Biochemist: A lone histidine, set on a strand beside helices and loops, marks this site on an exonuclease domain-containing protein from a Xanthomonadales bacterium.

The target sequence is: MLSLFDKNQRWRKKALATTKDESFRQYLLNDFPKTSQTVSETEFLVLDFETTGLDSKKDHIISAGWVEISKNKIQLASAEHHLISTKKQLSGQSVSIHNLTDDMISQGVPITIFFKYLLKKITGKVVIAHYKKIEYEFLQQISNSIFGCHLPIIMLDTLMIEKKIREKANKPIVVNELRLFNLRNHYNLPRYHAHNALEDAIATAELFLAQINKHFSSPDKLKIKALLY

The starting minibinder is: SLAKFIKKAFKKLEKMLKFYGIEEEDFQEVLEQIVEYLRALVKKRLKNDKEKAKELNALIDEEEEEAKKAFEKYEKEKAKQ

Structure prediction before any mutation:
């Protein structure tokens, strides 16, 4: 908790001193959520990436989906799904004429344009993912590729929230039971189509709210810092 | 047709500008790369039809100017808000 807060503050300070990108600067200048905020007081963006694999250094984001939670309610009107062009994601290399134009004619948006748009969407919010390591590492790699900087970001992980709940209850940790589909069944949530990043983001948002409702007394009193792992 | 392909590429750029809010540096880079690609494609596909190549390069010029005007309009509207 303190280490995460200190790290984000150091990264923010360093990035503000060096960045020439206005979109990144605006993201960094806005206040970040305080970990002392309650769940009710916090704006969330629940994020999911579809990727070609799990290695942020060699794999690419294919699509992204998200939905916002405000005042403990999923804001379905905020739902977005984006296809992302694959050729420039993590390389940092100059765009060749053939590669960029193929991306423009394809259905996807170039990664740089998408990432700057995503920064606007997550400004002032806490990001939620299921097994956040994937989203976090891709976000860090993309930020480094585009800006040469680490990305200051506060993220919650519904997988880790569940793991800690079960550890406190002295229950065994069975990794397969922590997968999104299986956790949704555990919380008696409806089956869903696991076909795209938006559907997974909504499913994760529903799981988060179910976890909060079942295992904590009130989102009006529960502080974000109690969910950081 | 190649003419339809050229128009579609510029239409997609316009849609991206409207939805994502492309910054001037990104717009300039994307526009330059689209124009360079399309001219190379015209040269390659029409190496034996100079009159048609001239027509399509004029279309590219026209679309490039329209894209610049659209971006200037976008920047002007953004400054008002």
């Amino acid at each position: 908790m303190l280490s995460l807060f200190d790290k984000n503050q150091r990264w923010r300070k360093k990035a503000l001193a060096t960045t020439k990108d206005e979109s990144f600067r605006q993201y960094l200048l806005n206040d970040f959520p305080k970990t002392s905020q309650t769940v009710s007081e916090t704006e969330f963006l629940v994020l999911d990436f579809e990727t070609t694999g799990l290695d942020s250094k060699k794999d690419h984001i294919i699509s992204a989906g998200w939905v916002e939670i405000s005042k403990n309610k999923i804001q379905l009107a905020s739902a977005e799904h984006h296809l992302i062009s694959t050729k420039k994601q993590l390389s940092g290399q100059s765009v060749s004429i053939h590669n960029l134009t193929d991306d423009m004619i394809s259905q996807g948006v170039p990664i740089t344009i998408f990432f700057k748009y995503l920064l606007k969407k997550i400004t002032g919010k806490v990001v939620i993912a299921h097994y956040k390591k994937i989203e976090y590492e891709f976000l860090q790699q993309i930020s480094n590729s585009i800006f040469g900087c680490h990305l200051p970001i506060i993220m919650l992980d519904t997988l880790m929230i569940e793991k800690k709940i079960r550890e406190k209850a002295n229950k065994p940790i069975v990794v397969n039971e922590l997968r999104l589909f299986n956790l949704r069944n555990h919380y008696n949530l409806p089956r869903y189509h696991a076909h795209n990043a938006l559907e997974d983001a909504i499913a994760t948002a529903e799981l988060f709210l179910a976890q909060i409702n079942k295992h904590f007394s009130s989102p009006d009193k529960l502080k974000i810092k109690a969910l950081l792992y | 047709s190649l003419a339809k392909f050229i128009k579609k590429a510029f239409k997609k750029l316009e849609k991206m500008l409207k939805f994502y809010g492309i910054e001037e540096e990104d717009f300039q880079e994307v526009l330059e790369q689209i124009v360079e690609y399309l001219r190379a494609l015209v040269k390659k596909r029409l190496k034996n039809d100079k009159e048609k190549a001239k027509e399509l390069n004029a279309l590219i010029d026209e679309e490039e100017e329209e894209a610049k005007k659209a971006f200037e309009k976008y920047e002007k509207e953004k400054a008002k808000q």

Structural biologist: Every structure and binding verdict here comes from computation, not experiment. Each trial modifies the template, meaning the best design so far, and substitutions are always in the binder.

Biochemist: The first trial is Gln33→Glu + Tyr37→His, in helix 2. Tyr37 rests on target Thr101, which Gln33 only grazes. What happens?

Structural biologist: Predicted binding is essentially unchanged, so the template stays. The binder shifts, with His37 meeting target Met104 and hydrogen-bonding to the target's Leu90 backbone. Binder Lys12 loses backbone bonds, perhaps offsetting that.

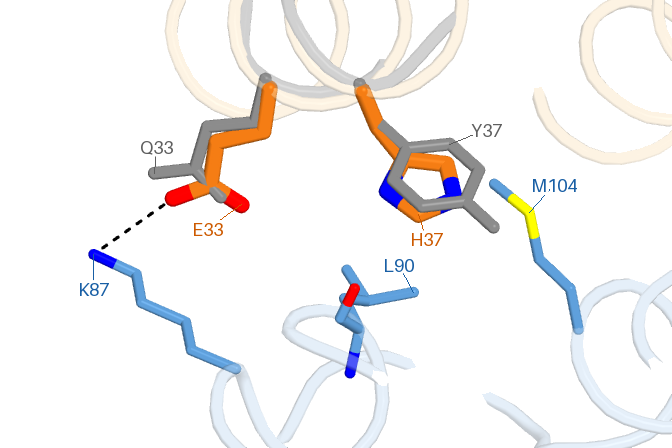
Tyr37→His + Gln33→Glu near target Lys87, Leu90 and Met104, with the old binder laid onto the new pose, old side chains gray, new ones orange and target residues blue. Only one of the repeated predictions is pictured each time, with dashes for its possible hydrogen bonds; the text counts only contacts that most of the models share.

Biochemist: What about Lys12→Arg + Leu13→Phe + Tyr20→Arg, in helix 1? Lys12 bonds to the target backbone, Leu13 brushes target Met104, and Tyr20 hydrogen-bonds to the target's histidine, His82.

Structural biologist: A predicted loss, with no reliable placement of the binder. Arginine may poorly replace a ring lying against target Val109, Ile113 and Tyr117.

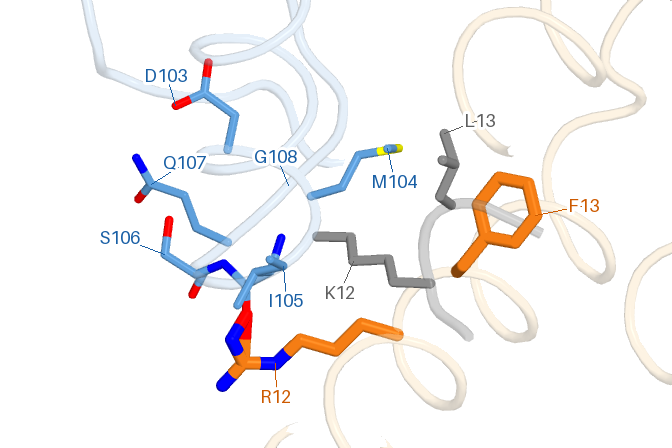
Lys12→Arg + Leu13→Phe beside target Asp103 through Gly108.

Biochemist: And Lys12→Thr + Leu13→Ile + Gln33→Val + Ile34→Phe? Both Lys12 and Ile34 lean on target Met104.

Structural biologist: This is also a predicted loss, and the pose is uncertain. Threonine may be too short to reach the backbone that lysine binds.

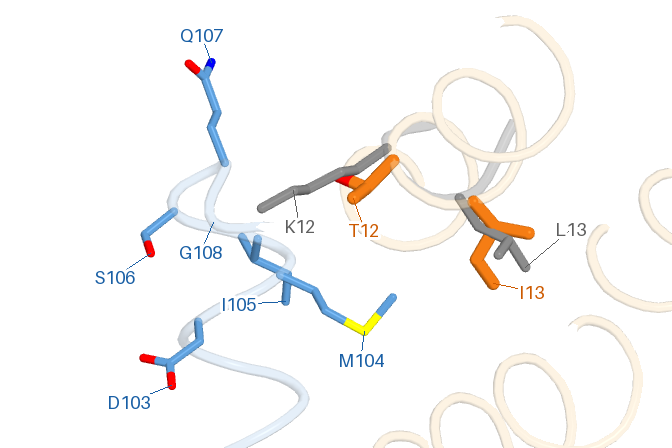
Lys12→Thr + Leu13→Ile facing target Asp103 through Gly108.

Biochemist: Next is Phe5→Ser + Tyr20→Phe + Glu23→Ser + Glu29→Leu. On the target, their respective partners include Ile105, His82, Lys116 and, faintly, Val95.

Structural biologist: The result is a predicted loss without a dependable pose. Removing the Tyr20 hydroxyl and the Glu23 charge plausibly costs a hydrogen bond and a salt bridge.

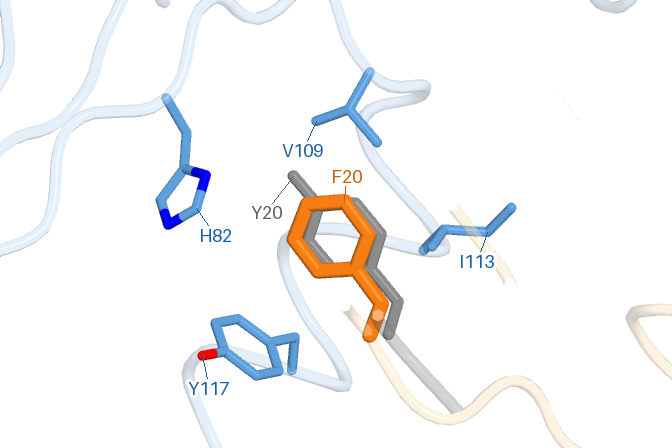
Tyr20→Phe among target His82, Val109, Ile113 and Tyr117.

Biochemist: How does Phe5→Arg + Leu17→Ile + Tyr37→His + Leu38→Phe fare? Phe5 touches target Ile105, Tyr37 touches target Thr101, and neither leucine has a steady partner.

Structural biologist: It brings a predicted gain and becomes the template. Arg5 and His37 only skim target Asp102, while Ile17 and Phe38 make no lasting contact. Positive charge near that aspartate may help, but the contacts explain little.

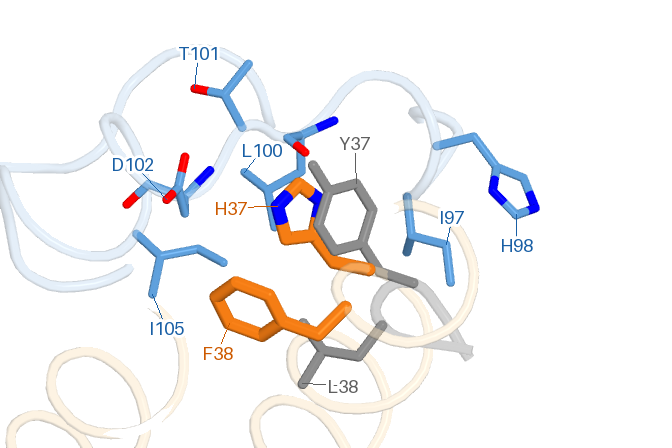
Tyr37→His + Leu38→Phe near target Thr101, Asp102 and Ile105.

Biochemist: Then Lys12→Asn + Phe19→Pro + Ile22→Val + Leu41→Arg? Lys12 now bonds to the backbone of target Ile105 and Gly108. Phe19 meets target His82 and Tyr117, Ile22 meets target Ile113, and Leu41 has no steady contact.

Structural biologist: A large predicted gain, and all are carried forward. Asn12 keeps those backbone bonds and nestles against target Ser106 and Gln107. Val22 retains its partner, while Pro19 hardly reaches the target. Arg41 forms a salt bridge with target Asp102, which His37 now hydrogen-bonds to. This polar pairing probably contributes, though no substitution is isolated.

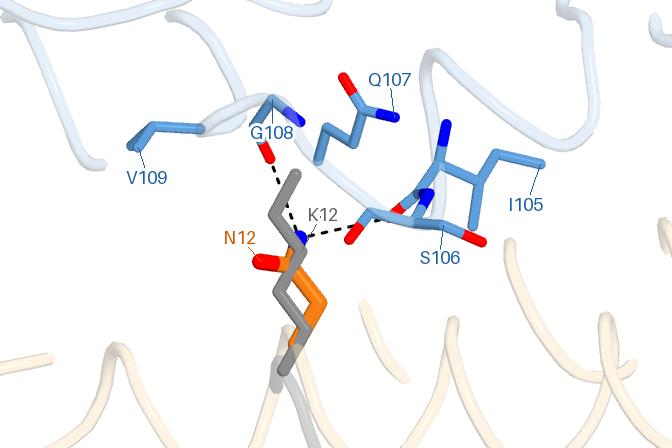
Lys12→Asn beside target Ile105 through Val109.

Biochemist: Consider Asn12→Tyr + Glu25→Lys + Asp26→Asn. Asn12 holds the target backbone, Glu25 has no steady partner, and Asp26 pairs with target Lys116.

Structural biologist: The predicted loss is large, and no clear pose emerges. Tyrosine may crowd the backbone, and neutral Asn26 cannot make a salt bridge.

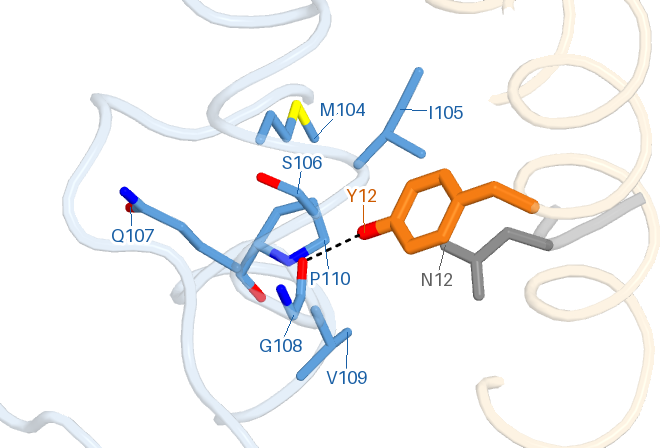
Asn12→Tyr alongside target Met104 through Pro110.

Biochemist: What of Asn12→Ala + Pro19→Met + Glu23→Leu + Asp26→Gln? Asn12 has its backbone bonds, Pro19 grazes target Tyr117, and both acids pair with target Lys116.

Structural biologist: Another large predicted loss, again with uncertain placement. Stripping away both the Asn12 amide and the acidic pair probably undoes separate anchors.

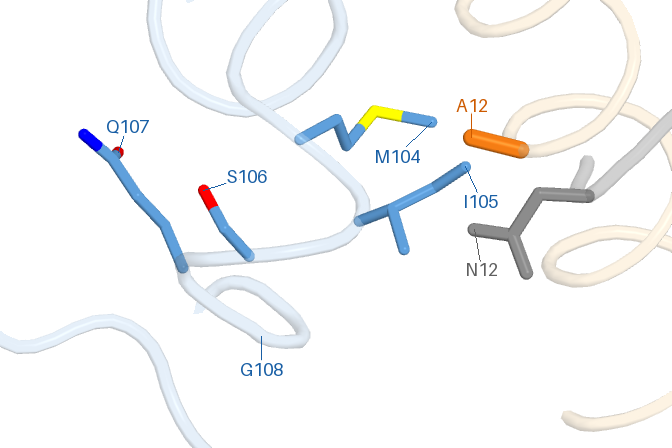
Asn12→Ala next to target Met104 through Gly108.

Biochemist: And Met16→Ile + Glu25→Lys + Asn48→Gly? Only Met16 steadily touches the target, at Val109, Pro110 and Ile113.

Structural biologist: A predicted gain makes this the template. Ile16 keeps target Val109 and Pro110, while the others remain unengaged. A less flexible hydrophobic side chain may suit that patch, although the other substitutions could act indirectly.

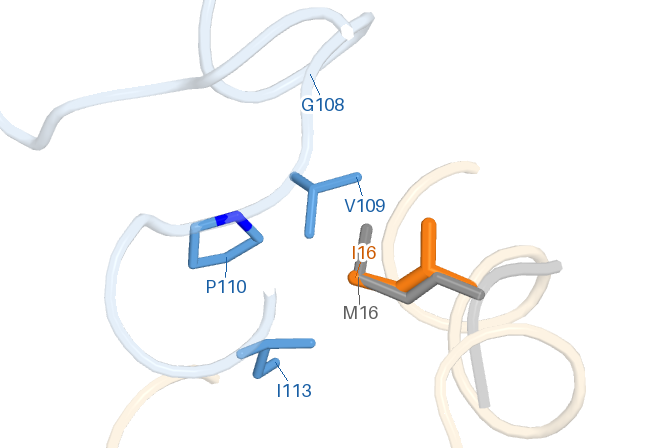
Met16→Ile by target Gly108, Val109, Pro110 and Ile113.

Biochemist: Now Arg5→Phe + Ile16→Leu + Asp26→Trp + Glu36→Lys. Here Arg5 and Asp26 form salt bridges with target Asp102 and Lys116, respectively. Ile16 covers its hydrophobic patch, and Glu36 lacks a partner.

Structural biologist: That gives a large predicted loss and no trustworthy pose. Aromatic rings cannot replace either charge pair, which is a likely cause.

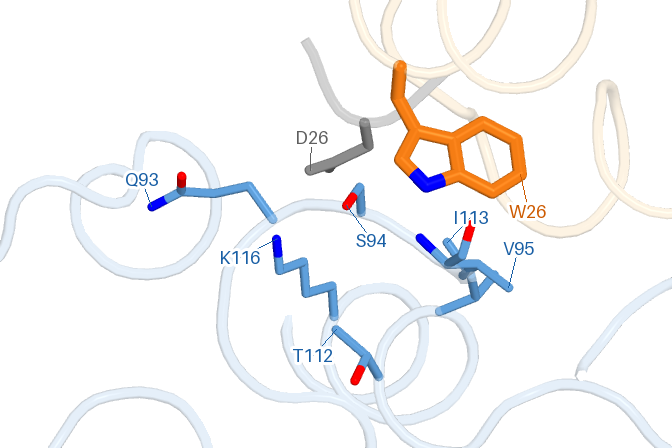
Asp26→Trp near target Thr112, Ile113 and Lys116.

Biochemist: What follows from Pro19→Gln + His37→Asn? Pro19 skims target Tyr117, while His37 bonds to target Asp102 and lies against target Ile105.

Structural biologist: A predicted loss. Gln19 remains peripheral, and Asn37 trades histidine's partners for target Thr101. Binder Asn12 also loses its backbone bonds, suggesting that the disturbance spreads across the interface.

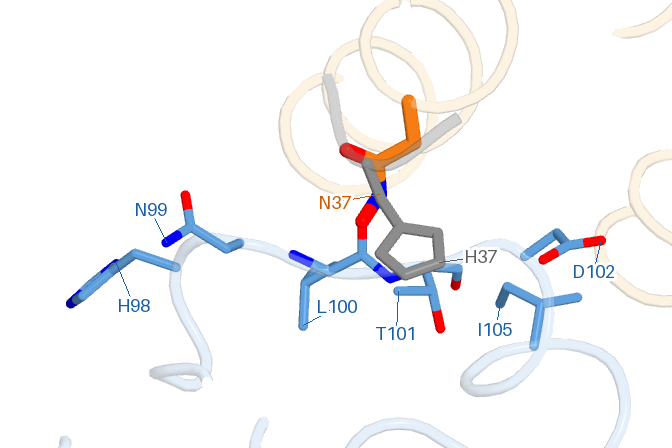
His37→Asn beside target Thr101, Asp102 and Ile105.

Biochemist: Take Val22→Ile + Glu24→Lys + His37→Tyr + Arg41→Leu. Val22 touches target Ile113, Glu24 has no steady contact, and His37 and Arg41 share target Asp102.

Structural biologist: It comes out as a predicted loss. Ile22 and Tyr37 preserve the earlier contacts, including the hydrogen bond, and Lys24 stays unengaged. That leaves the missing Arg41 salt bridge as the main suspect.

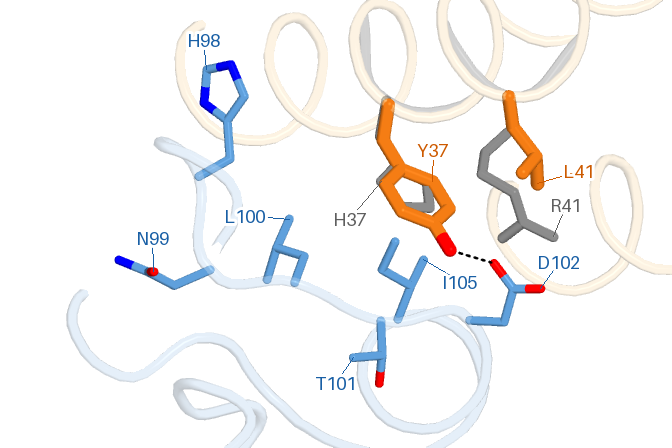
His37→Tyr + Arg41→Leu around target Thr101, Asp102 and Ile105.

Biochemist: How about Asn12→Gln + Tyr20→Leu + Asp26→Tyr + Arg41→Ala? In order, these engage the target's backbone, His82, Lys116 and Asp102.

Structural biologist: A large predicted loss follows, with the pose unresolved. So many polar contacts are altered together that none can be singled out.

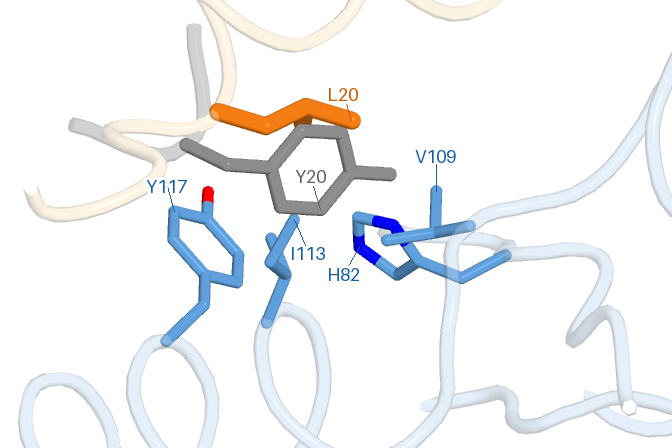
Tyr20→Leu, laid onto the earlier design's pose, with target His82, Val109, Ile113 and Tyr117.

Biochemist: And Arg5→His + His37→Phe? Both existing residues make polar contacts with target Asp102.

Structural biologist: The pair yields a predicted loss. Both replacements still touch the aspartate, but the salt bridge and hydrogen bond disappear, as does some packing by binder Ile34 and Phe38. Mere contact seems insufficient for this carboxylate.

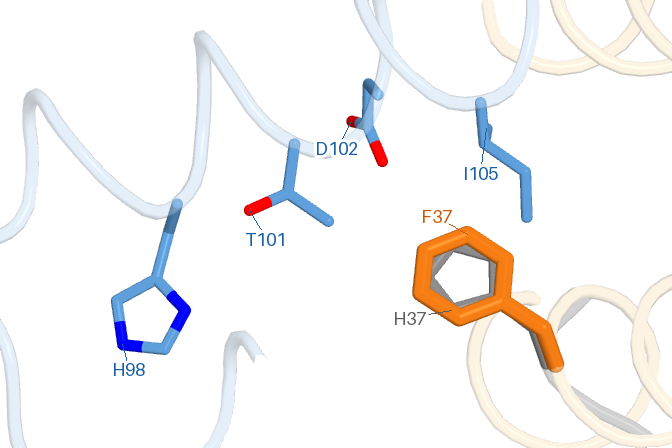
His37→Phe near target His98, Thr101, Asp102 and Ile105.

Biochemist: What does Ala9→Gly + Val30→Ala do? Ala9 brushes target Ile105 and Ser106, and Val30 sits on target Pro110.

Structural biologist: It produces a predicted gain, and both enter the template. The new residues scarcely touch the target, but Asp26 now reaches target Ile113, and Phe38 moves from target Asp102 to Ile105. Less bulk may let neighbouring residues settle better.

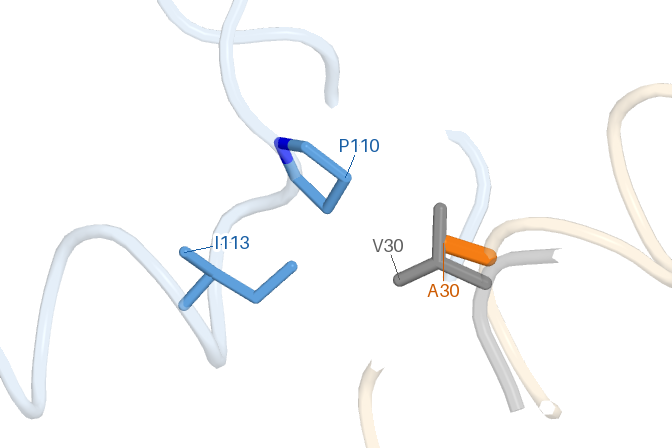
Val30→Ala opposite target Pro110 and Ile113.

Biochemist: Next comes Tyr20→Ile + Val22→Ile + Asp26→Asn + Arg41→Ala. Their respective target partners include His82, Ile113, Lys116 and Asp102.

Structural biologist: Here there is a large predicted loss, with no credible placement. Losing the tyrosine along with salt bridges at both ends of the site is a plausible explanation.

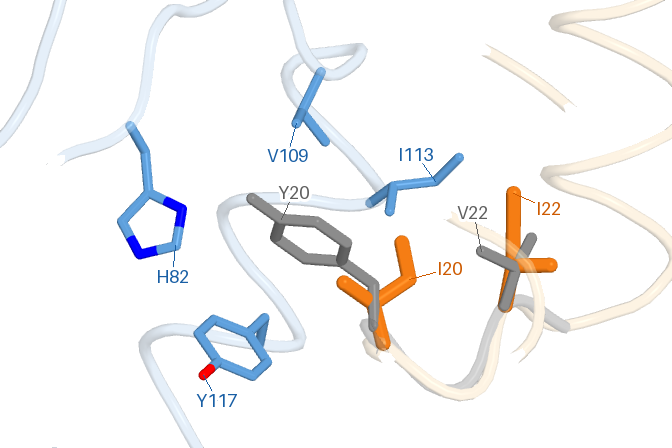
Tyr20→Ile + Val22→Ile, laid onto the earlier design's pose, with target His82, Val109, Ile113 and Tyr117.

Biochemist: What about Glu24→Arg + Val42→Ile + Lys68→Arg, in helices 2 and 3? None steadily touches the target.

Structural biologist: Predicted binding stays about level, and the template is kept. The replacements make no lasting contact either, which probably explains it.

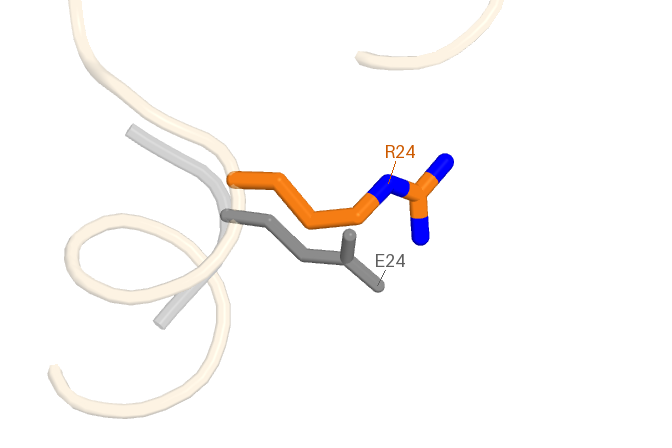
Glu24→Arg, with no target residue close enough to draw.

Biochemist: And Arg5→Met + Lys8→Arg + Ile16→Ala + Gln33→His? In this template they meet target Asp102, Ser106, Val109 and Lys87, respectively.

Structural biologist: The outcome is a large predicted loss. Arg8 and His33 keep their partners, but Met5 touches the aspartate without a salt bridge, and Ala16 hardly reaches the valine. Lost charge pairing and thinner packing may add up.

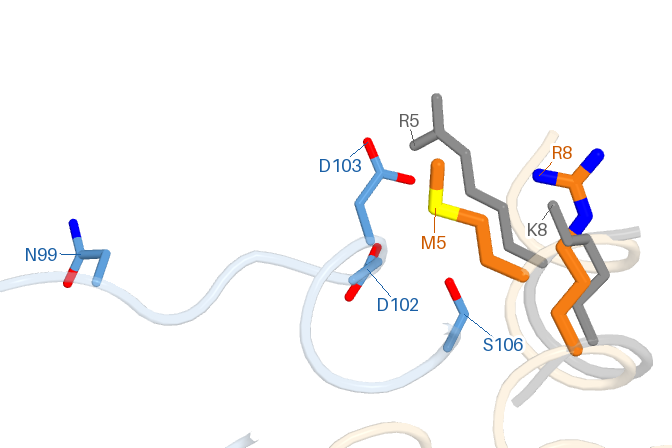
Arg5→Met + Lys8→Arg near target Asn99, Asp102, Asp103 and Ser106.

Biochemist: Which design is best overall?

Structural biologist: The template that emerges from Ala9→Gly + Val30→Ala, a large predicted gain over the start.

Its sequence is: SLAKRIKKGFKNLEKIIKPYGVEEKDFQEALEQIVEHFRARVKKRLKGDKEKAKELNALIDEEEEEAKKAFEKYEKEKAKQ

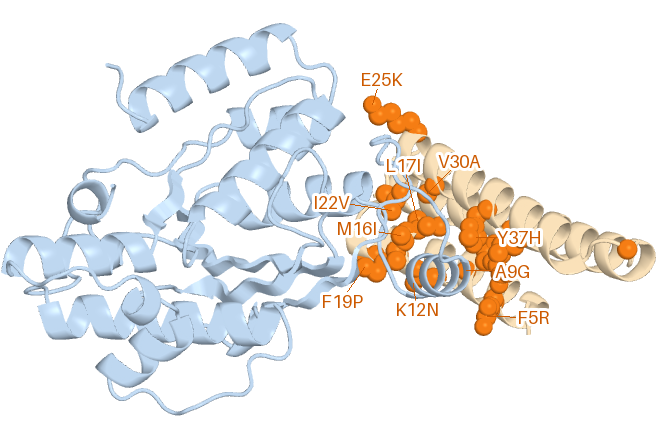
The whole final complex, with the target pale blue, the binder pale orange and side chains that differ from the start as orange spheres.

Biochemist: So what does this target want from a binder?

Structural biologist: The predictions favor polar anchors around a hydrophobic middle. At one end, the binder's positive Arg5 and Arg41 and hydrogen-bonding His37 surround target Asp102. At the other, its acidic Glu23 and Asp26 pair with target Lys116. Between them, Asn12 offers a compact amide to the target backbone, and Tyr20 combines aromatic packing with a hydrogen bond to target His82.

Hydrophobic side chains complete the fit: Ile16 on target Val109, Val22 on target Ile113, and Ile34 and Phe38 on target Ile105, with small residues favored at binder positions 9 and 30. The predictions argue against neutralizing the salt bridges, replacing Asn12 or Tyr20, or shrinking Ile16. Since the substitutions come in groups, each individual preference remains an inference.